User: The target is SoxZ, a thiosulfate oxidation carrier complex protein from Chitinimonas.

Target sequence: MSIRIAAKLLKDITEIEVRATGPSEDGQRADPKTGKLIPINYLQQLLIKVDGRLLTEAHLGGGLSANNVFLFKARSLRPGATITVEWTRTEETRGKDGRPSTAQKTGSETLILGK

Starting nanobody, numbered sequentially along its chain: QVQLVESGGGPVEAGGSLRLSCAASGRYFIVFFMAWFRQAPGKEREFLSVLQEVDGKTSIADSVKGRFTMSRDPAKITVYLQMNGLKPEDTAVYYCAASSWYSVDFGKDAEDYDDWGQGTQVTVSS

This is the structural model for those sequences.
Amino acid sequence: MSIRIAAKLLKDITEIEVRATGPSEDGQRADPKTGKLIPINYLQQLLIKVDGRLLTEAHLGGGLSANNVFLFKARSLRPGATITVEWTRTEETRGKDGRPSTAQKTGSETLILGK
Amino acid sequence: QVQLVESGGGPVEAGGSLRLSCAASGRYFIVFFMAWFRQAPGKEREFLSVLQEVDGKTSIADSVKGRFTMSRDPAKITVYLQMNGLKPEDTAVYYCAASSWYSVDFGKDAEDYDDWGQGTQVTVSS
């Protein structure tokens, strides 16, 4: 999962751009070489935080592309503010009995604004 | 939006020097990066150098390191490119660029910049 955070400070607002790149498989697509279903692997959720406080959350699914751009507006942030993106993915795993199951994986990326 | 005006280009003999200037103007907003690129005929734009406006730090492309130096006028949003030891392969249109977006590992790709000057021609003769 790759996250790129960019910010643009304007007089009254700050624009925040989040680029999220990663596999987006809902378990319904077949691999053209093998004919087998590609394992479930998709971006489920993004949390956008500034200085530790939640600004917004996005609930997502396997229908998104592998490359997504999310645009947010916040009230004017100052240089030195910390923008954190926390992500959650749903990935197919092998269950104890060999049957497919899913698990969540999490991670984060942080940008310290213009300092 | 930032308006950018390059100057200082022109013909020069091999081994010579030129100093390019880029003056920025426009409505207030924060400019995080100023950069120099060049484009030779039939080639893609090539990154040369970037300056971070917050602290004045610069990074120079390896291809011109030791010959080119980027600097700024701290009183204005004006940047300079000092070009020494010029070679015929340095012949290109030189562009100034500015970005109001801040991100890590930013500033070396043309796609990182949202404002561009019209360019100034540098022609290095043998």

Model: All structures and binding effects here come from computed models of the complex, not from measurements.

User: What does p.Tyr102Ala do in the nanobody's CDR3?

Model: This mutant is predicted to bind worse than the starting design, which remains the current lead. The edit cuts a large aromatic side chain down to a methyl group. Neither design is placed reliably on the target, so no particular lost contact can be blamed.

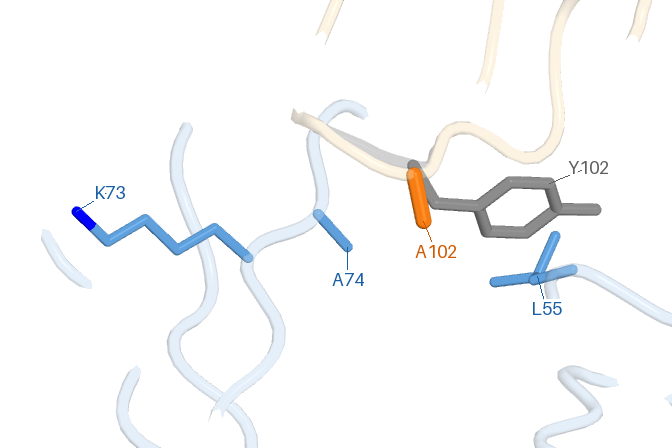
The p.Tyr102Ala site, with the old side chain in gray overlaid on the new pose, the new one in orange, and target Leu55, Lys73 and Ala74 in blue. These views use one predicted model apiece and draw its polar contacts as dashes; the text goes by what most predictions agree on, which may be fewer bonds.

User: What about p.Ile30Val in CDR1 together with p.Ser103Ile in CDR3?

Model: The pair is computed to be unfavorable and is dropped. One edit shortens a hydrophobic side chain, while the other replaces a small hydroxyl-bearing residue with a bulky nonpolar one. The binding pose stays uncertain, and their effects cannot be separated.

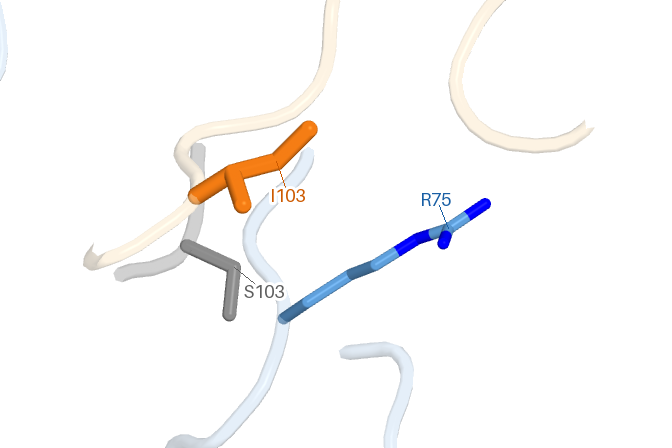
The p.Ser103Ile site near target Arg75, with the old binder overlaid on the new pose.

User: And p.Ser103Thr alone?

Model: It is predicted to be harmful relative to the starting design. Threonine keeps the hydroxyl and adds a methyl branch, but there are no dependable contacts to explain the result.

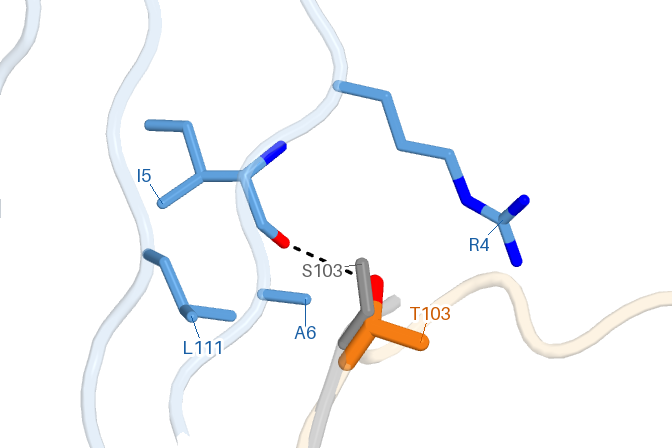
The p.Ser103Thr site with target Arg4, Ile5, Ala6 and Leu111.

User: How does p.Ser100Thr combined with p.Ser103Ile fare?

Model: This double mutant is predicted to bind worse, so the current lead is unchanged. Both CDR3 serines become beta-branched residues, which restrict the backbone more. With the placement unresolved, this mutant alone cannot show which edit is responsible.

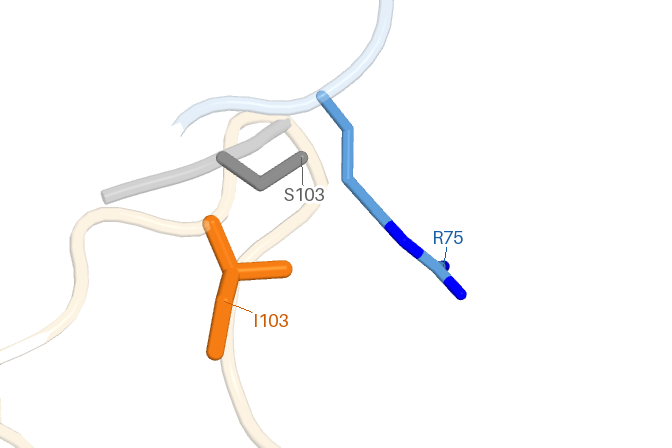
Target Arg75 and the p.Ser103Ile site, with the old binder superposed on the new pose.

User: What happens with p.Phe32Val?

Model: The edit is computed to be unfavorable and is not kept. It trades a CDR1 aromatic ring for a smaller aliphatic group. That leaves less surface for packing, though the models establish a target partner for neither residue.

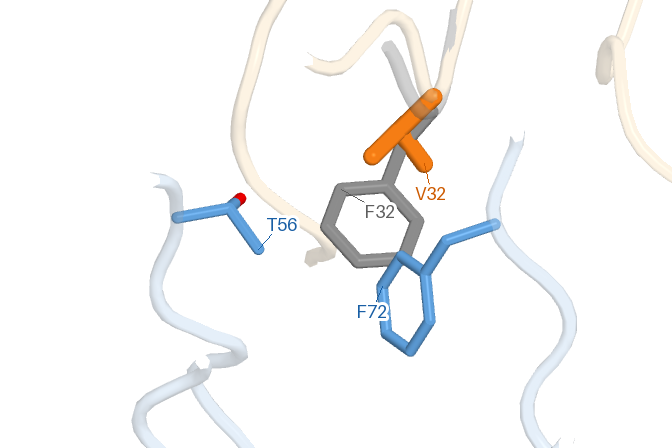
The p.Phe32Val site with target Thr56 and Phe72, the old binder overlaid on the new pose.

User: And p.Phe29Ile, in the same loop?

Model: The mutant is predicted to bind worse than the starting design. Position 29 stays hydrophobic but goes from flat to branched. Shape may matter here, although the pose is too uncertain to say how.

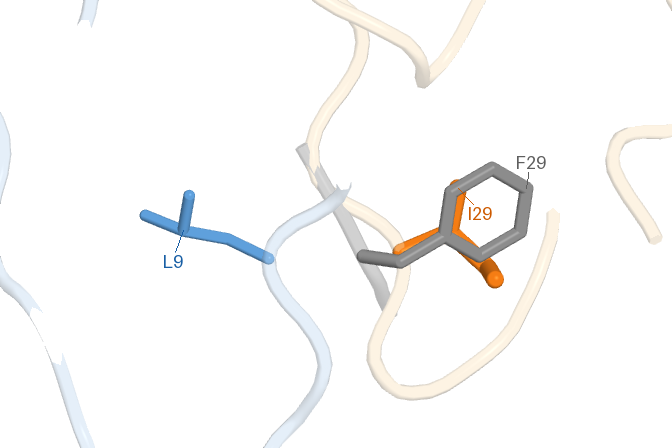
The p.Phe29Ile site with target Leu9.

User: What does p.Tyr102Asn do?

Model: It is predicted to be harmful and is set aside. Asparagine can form hydrogen bonds but lacks the ring. Since alanine also fares poorly, a large aromatic side chain may be useful at this CDR3 position, an inference made without a trustworthy pose.

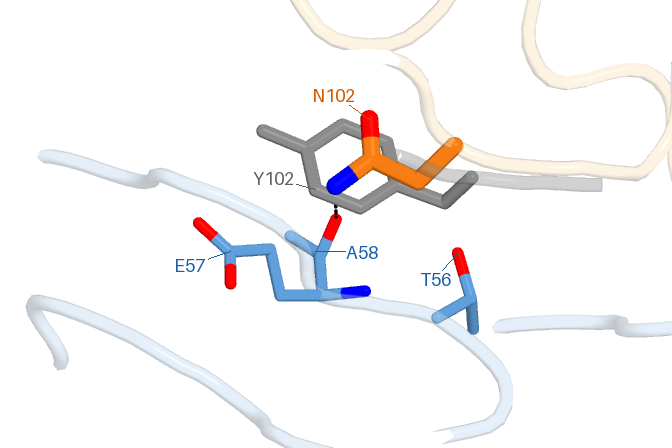
The p.Tyr102Asn site with target Thr56, Glu57 and Ala58, the old binder overlaid on the new pose.

User: How about p.Ser100Lys?

Model: Lysine here is computed to be unfavorable, leaving the starting design as the current lead. It brings a long, positively charged side chain into CDR3. The nanobody still has no well-defined position on the target, so contacts offer no explanation.

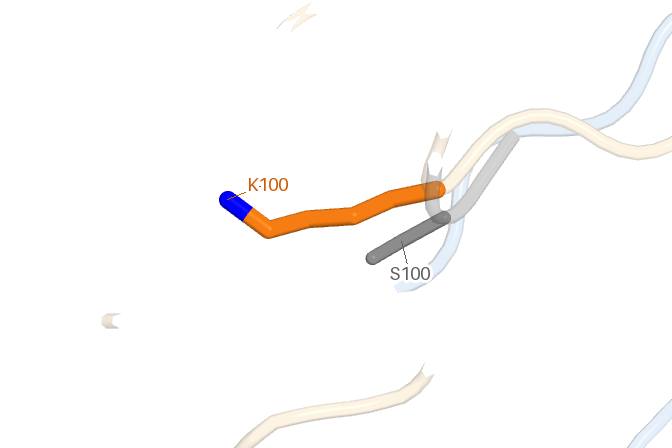
The p.Ser100Lys site, with the old binder overlaid on the new pose.

User: And p.Ser100Thr by itself?

Model: This mutant is predicted to bind better and becomes the current lead. Where the serine design has no reliable placement, Thr100 now rests against Lys8 in a target strand. Its added methyl may pack along the nonpolar part of the lysine, or its branching may steady CDR3. The result also points to p.Ser103Ile as the liability when the two edits are combined.

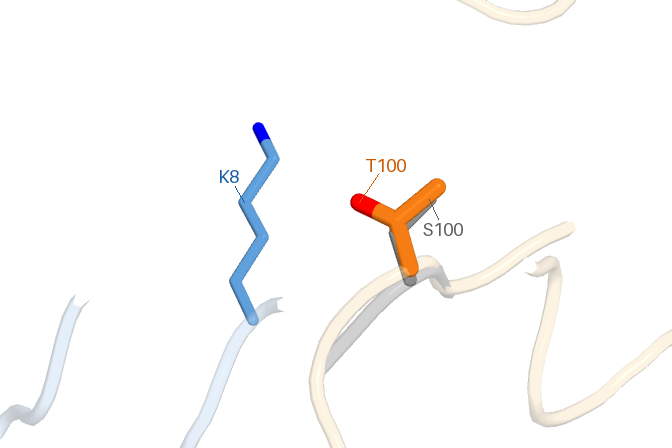
The p.Ser100Thr site with target Lys8.

User: On that background, what does p.Val104Lys do?

Model: It is predicted to be helpful, and it joins Thr100 in the current lead. In CDR3, Val104 only grazes target Leu111. Lys104 instead forms a salt bridge with target Glu109 and a hydrogen bond to the backbone of target Thr110. Its length and positive charge plausibly let it use polar partners that valine cannot. Elsewhere, binder Phe32 gains packing against target Leu113.

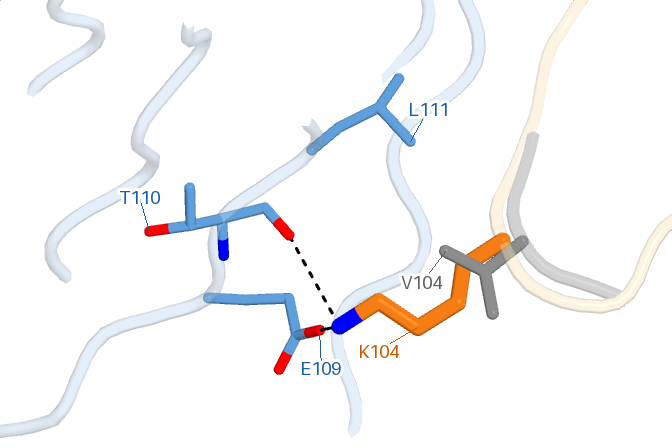
The p.Val104Lys site with target Glu109, Thr110 and Leu111.

User: What about p.Val31Ile in CDR1 with p.Asp55Thr in CDR2?

Model: Together they are computed to be favorable, and both enter the current lead. Position 31 makes no consistent target contact as either valine or isoleucine. Asp55 has none either, and Thr55 merely brushes target Gly114. These contacts hardly explain the gain. Removing a negative charge or adjusting loop shape might contribute, but neither edit can be credited alone.

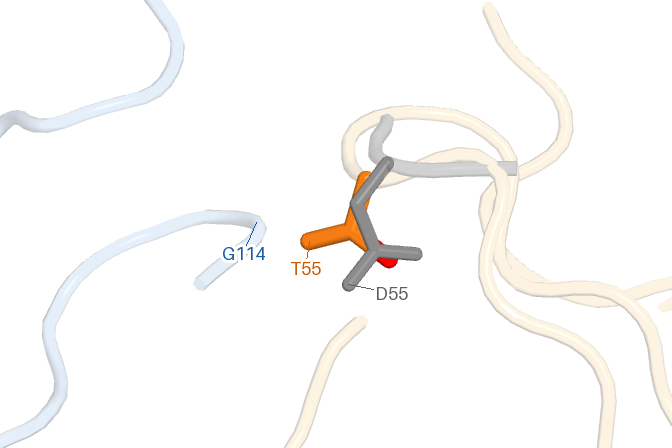
The p.Asp55Thr site with target Gly114.

User: How does p.Trp101Tyr fare?

Model: It is predicted to bind far worse than the current lead, so tryptophan stays. From CDR3, Trp101 lies across target Ala6, Ala7, Lys8, Glu15 and Glu17, all strand residues. With tyrosine, the nanobody no longer settles into a reliable pose. The broad double ring of tryptophan probably covers this patch in a way that a single ring cannot.

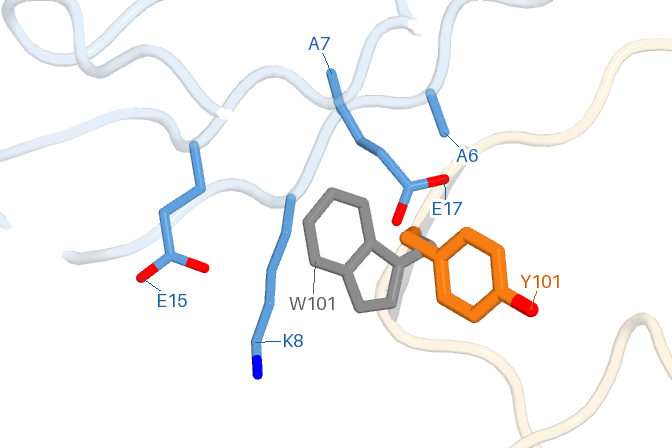
The p.Trp101Tyr mutant overlaid on the earlier pose, with target Ala6, Ala7, Lys8, Glu15 and Glu17.

User: What does p.Ser103Ile do as a single edit to the current lead?

Model: It is predicted to be very harmful and is rejected. Ser103 hydrogen-bonds to the backbone of target Ile5 and sits against Ala6. Ile103 loses that bond and makes only glancing contact with target Arg4, Ile5, Ala6 and Leu111.

Farther away, binder Phe32 loses its packing with target Leu113 and Gly114, as does binder Val54 with target Pro79. A new salt bridge from binder Asp112 to target Arg4 does not compensate. The site seems to need a small polar residue close to the strand. Size would also explain why threonine, despite its hydroxyl, is computed to be unfavorable in the starting design.

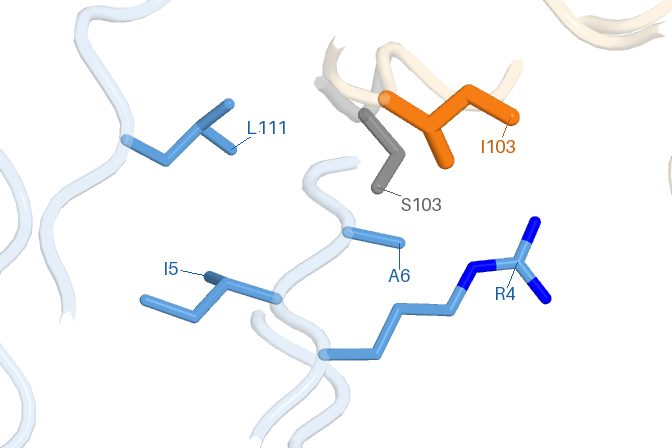
The p.Ser103Ile site with target Arg4, Ile5, Ala6 and Leu111.

User: And p.Ile30Thr paired with p.Ser103Ile?

Model: The combination is computed to be strongly unfavorable, and the current lead stands. Binder Ile30 packs against target Leu9, and Thr30 keeps that contact while adding a hydrogen bond between their backbones. Ile103 still leans on target Ala6 but lacks serine's bond to Ile5. Meanwhile, binder Phe29 loses its packing with target Leu9 and Lys11, and binder Phe32 with target Leu113. Because p.Ser103Ile alone is predicted to be very harmful, this mutant says little about Thr30 itself.

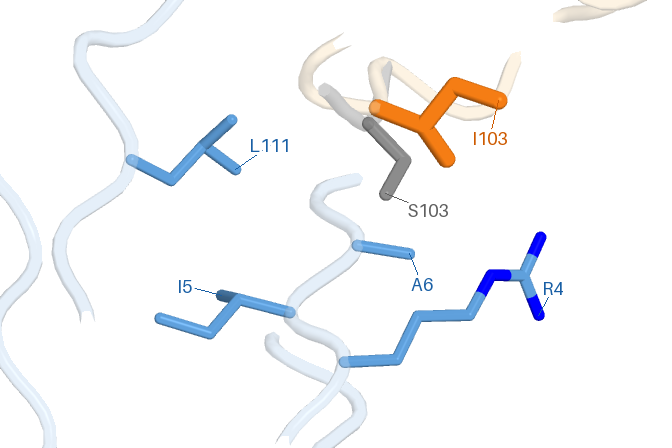
Target Arg4, Ile5, Ala6 and Leu111 around the p.Ser103Ile site.

User: What happens with p.Thr100Ser, which restores the original residue?

Model: The mutant is predicted to bind far worse, so Thr100 is retained. Both residues pack against target Lys8, so that contact alone does not explain the difference. What disappears is the packing of binder Phe32 against target Leu113. Threonine's methyl branch may therefore help hold the loops in an arrangement that supports contacts elsewhere, which would also fit the poor result for unbranched lysine.

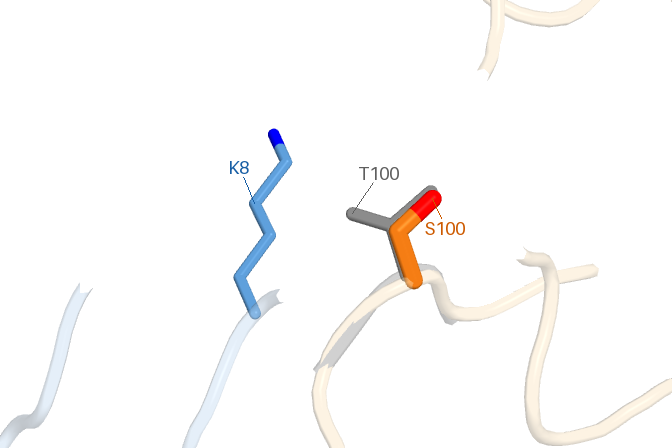
The p.Thr100Ser site with target Lys8.

User: Which design comes out best overall?

Model: It is the current lead, carrying p.Val31Ile, p.Asp55Thr, p.Ser100Thr and p.Val104Lys. It is predicted to bind far better than the starting design, and its interface is modelled with confidence.

Final sequence: QVQLVESGGGPVEAGGSLRLSCAASGRYFIIFFMAWFRQAPGKEREFLSVLQEVTGKTSIADSVKGRFTMSRDPAKITVYLQMNGLKPEDTAVYYCAASTWYSKDFGKDAEDYDDWGQGTQVTVSS

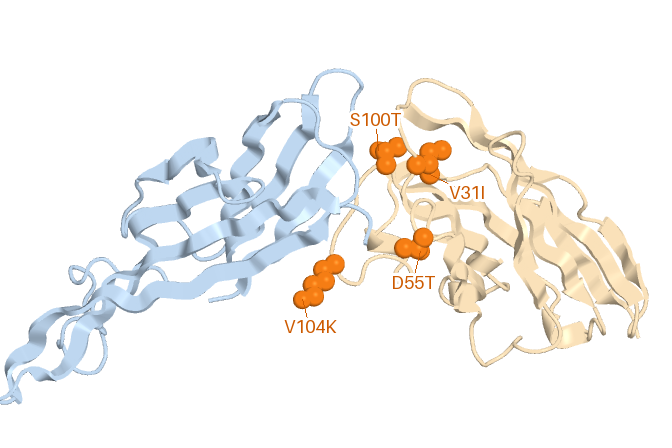
The whole final complex, with the target pale blue, the binder pale orange and the side chains that differ from the start as orange spheres.

User: What does this target want from a binder?

Model: The predictions favor a CDR3 fitted closely against the target's strands. They prefer a compact, branched Thr100 at target Lys8, a broad aromatic Trp101 over target Ala6 to Lys8, Glu15 and Glu17, a small Ser103 bonding to the backbone of target Ile5, and a positive Lys104 opposite target Glu109. Binder Tyr102 makes a backbone hydrogen bond with target Ala7, packs against Leu111, Leu113, Gly114 and Lys115, and also bonds to the Lys115 backbone.

Hydrophobic residues surround this core. Binder Phe29 covers target Leu9 to Lys11, Ile30 meets target Leu9, and Phe32 spans target Leu9, Leu113 and Gly114. Binder Val54 rests on target Pro79 and Gly114, and binder Phe106 on target Arg4, though no mutant tests those two. Ile31 and Thr55 are supported only as a pair.

The predictions argue against shrinking the aromatics at binder positions 29, 32, 101 and 102, enlarging Ser103, or putting serine or lysine at position 100. The evidence at 29, 32 and 102 is weaker because those mutants have uncertain poses. Even a conservative edit deserves a look across the whole interface, since removing one methyl group in CDR3 can undo modelled packing in CDR1.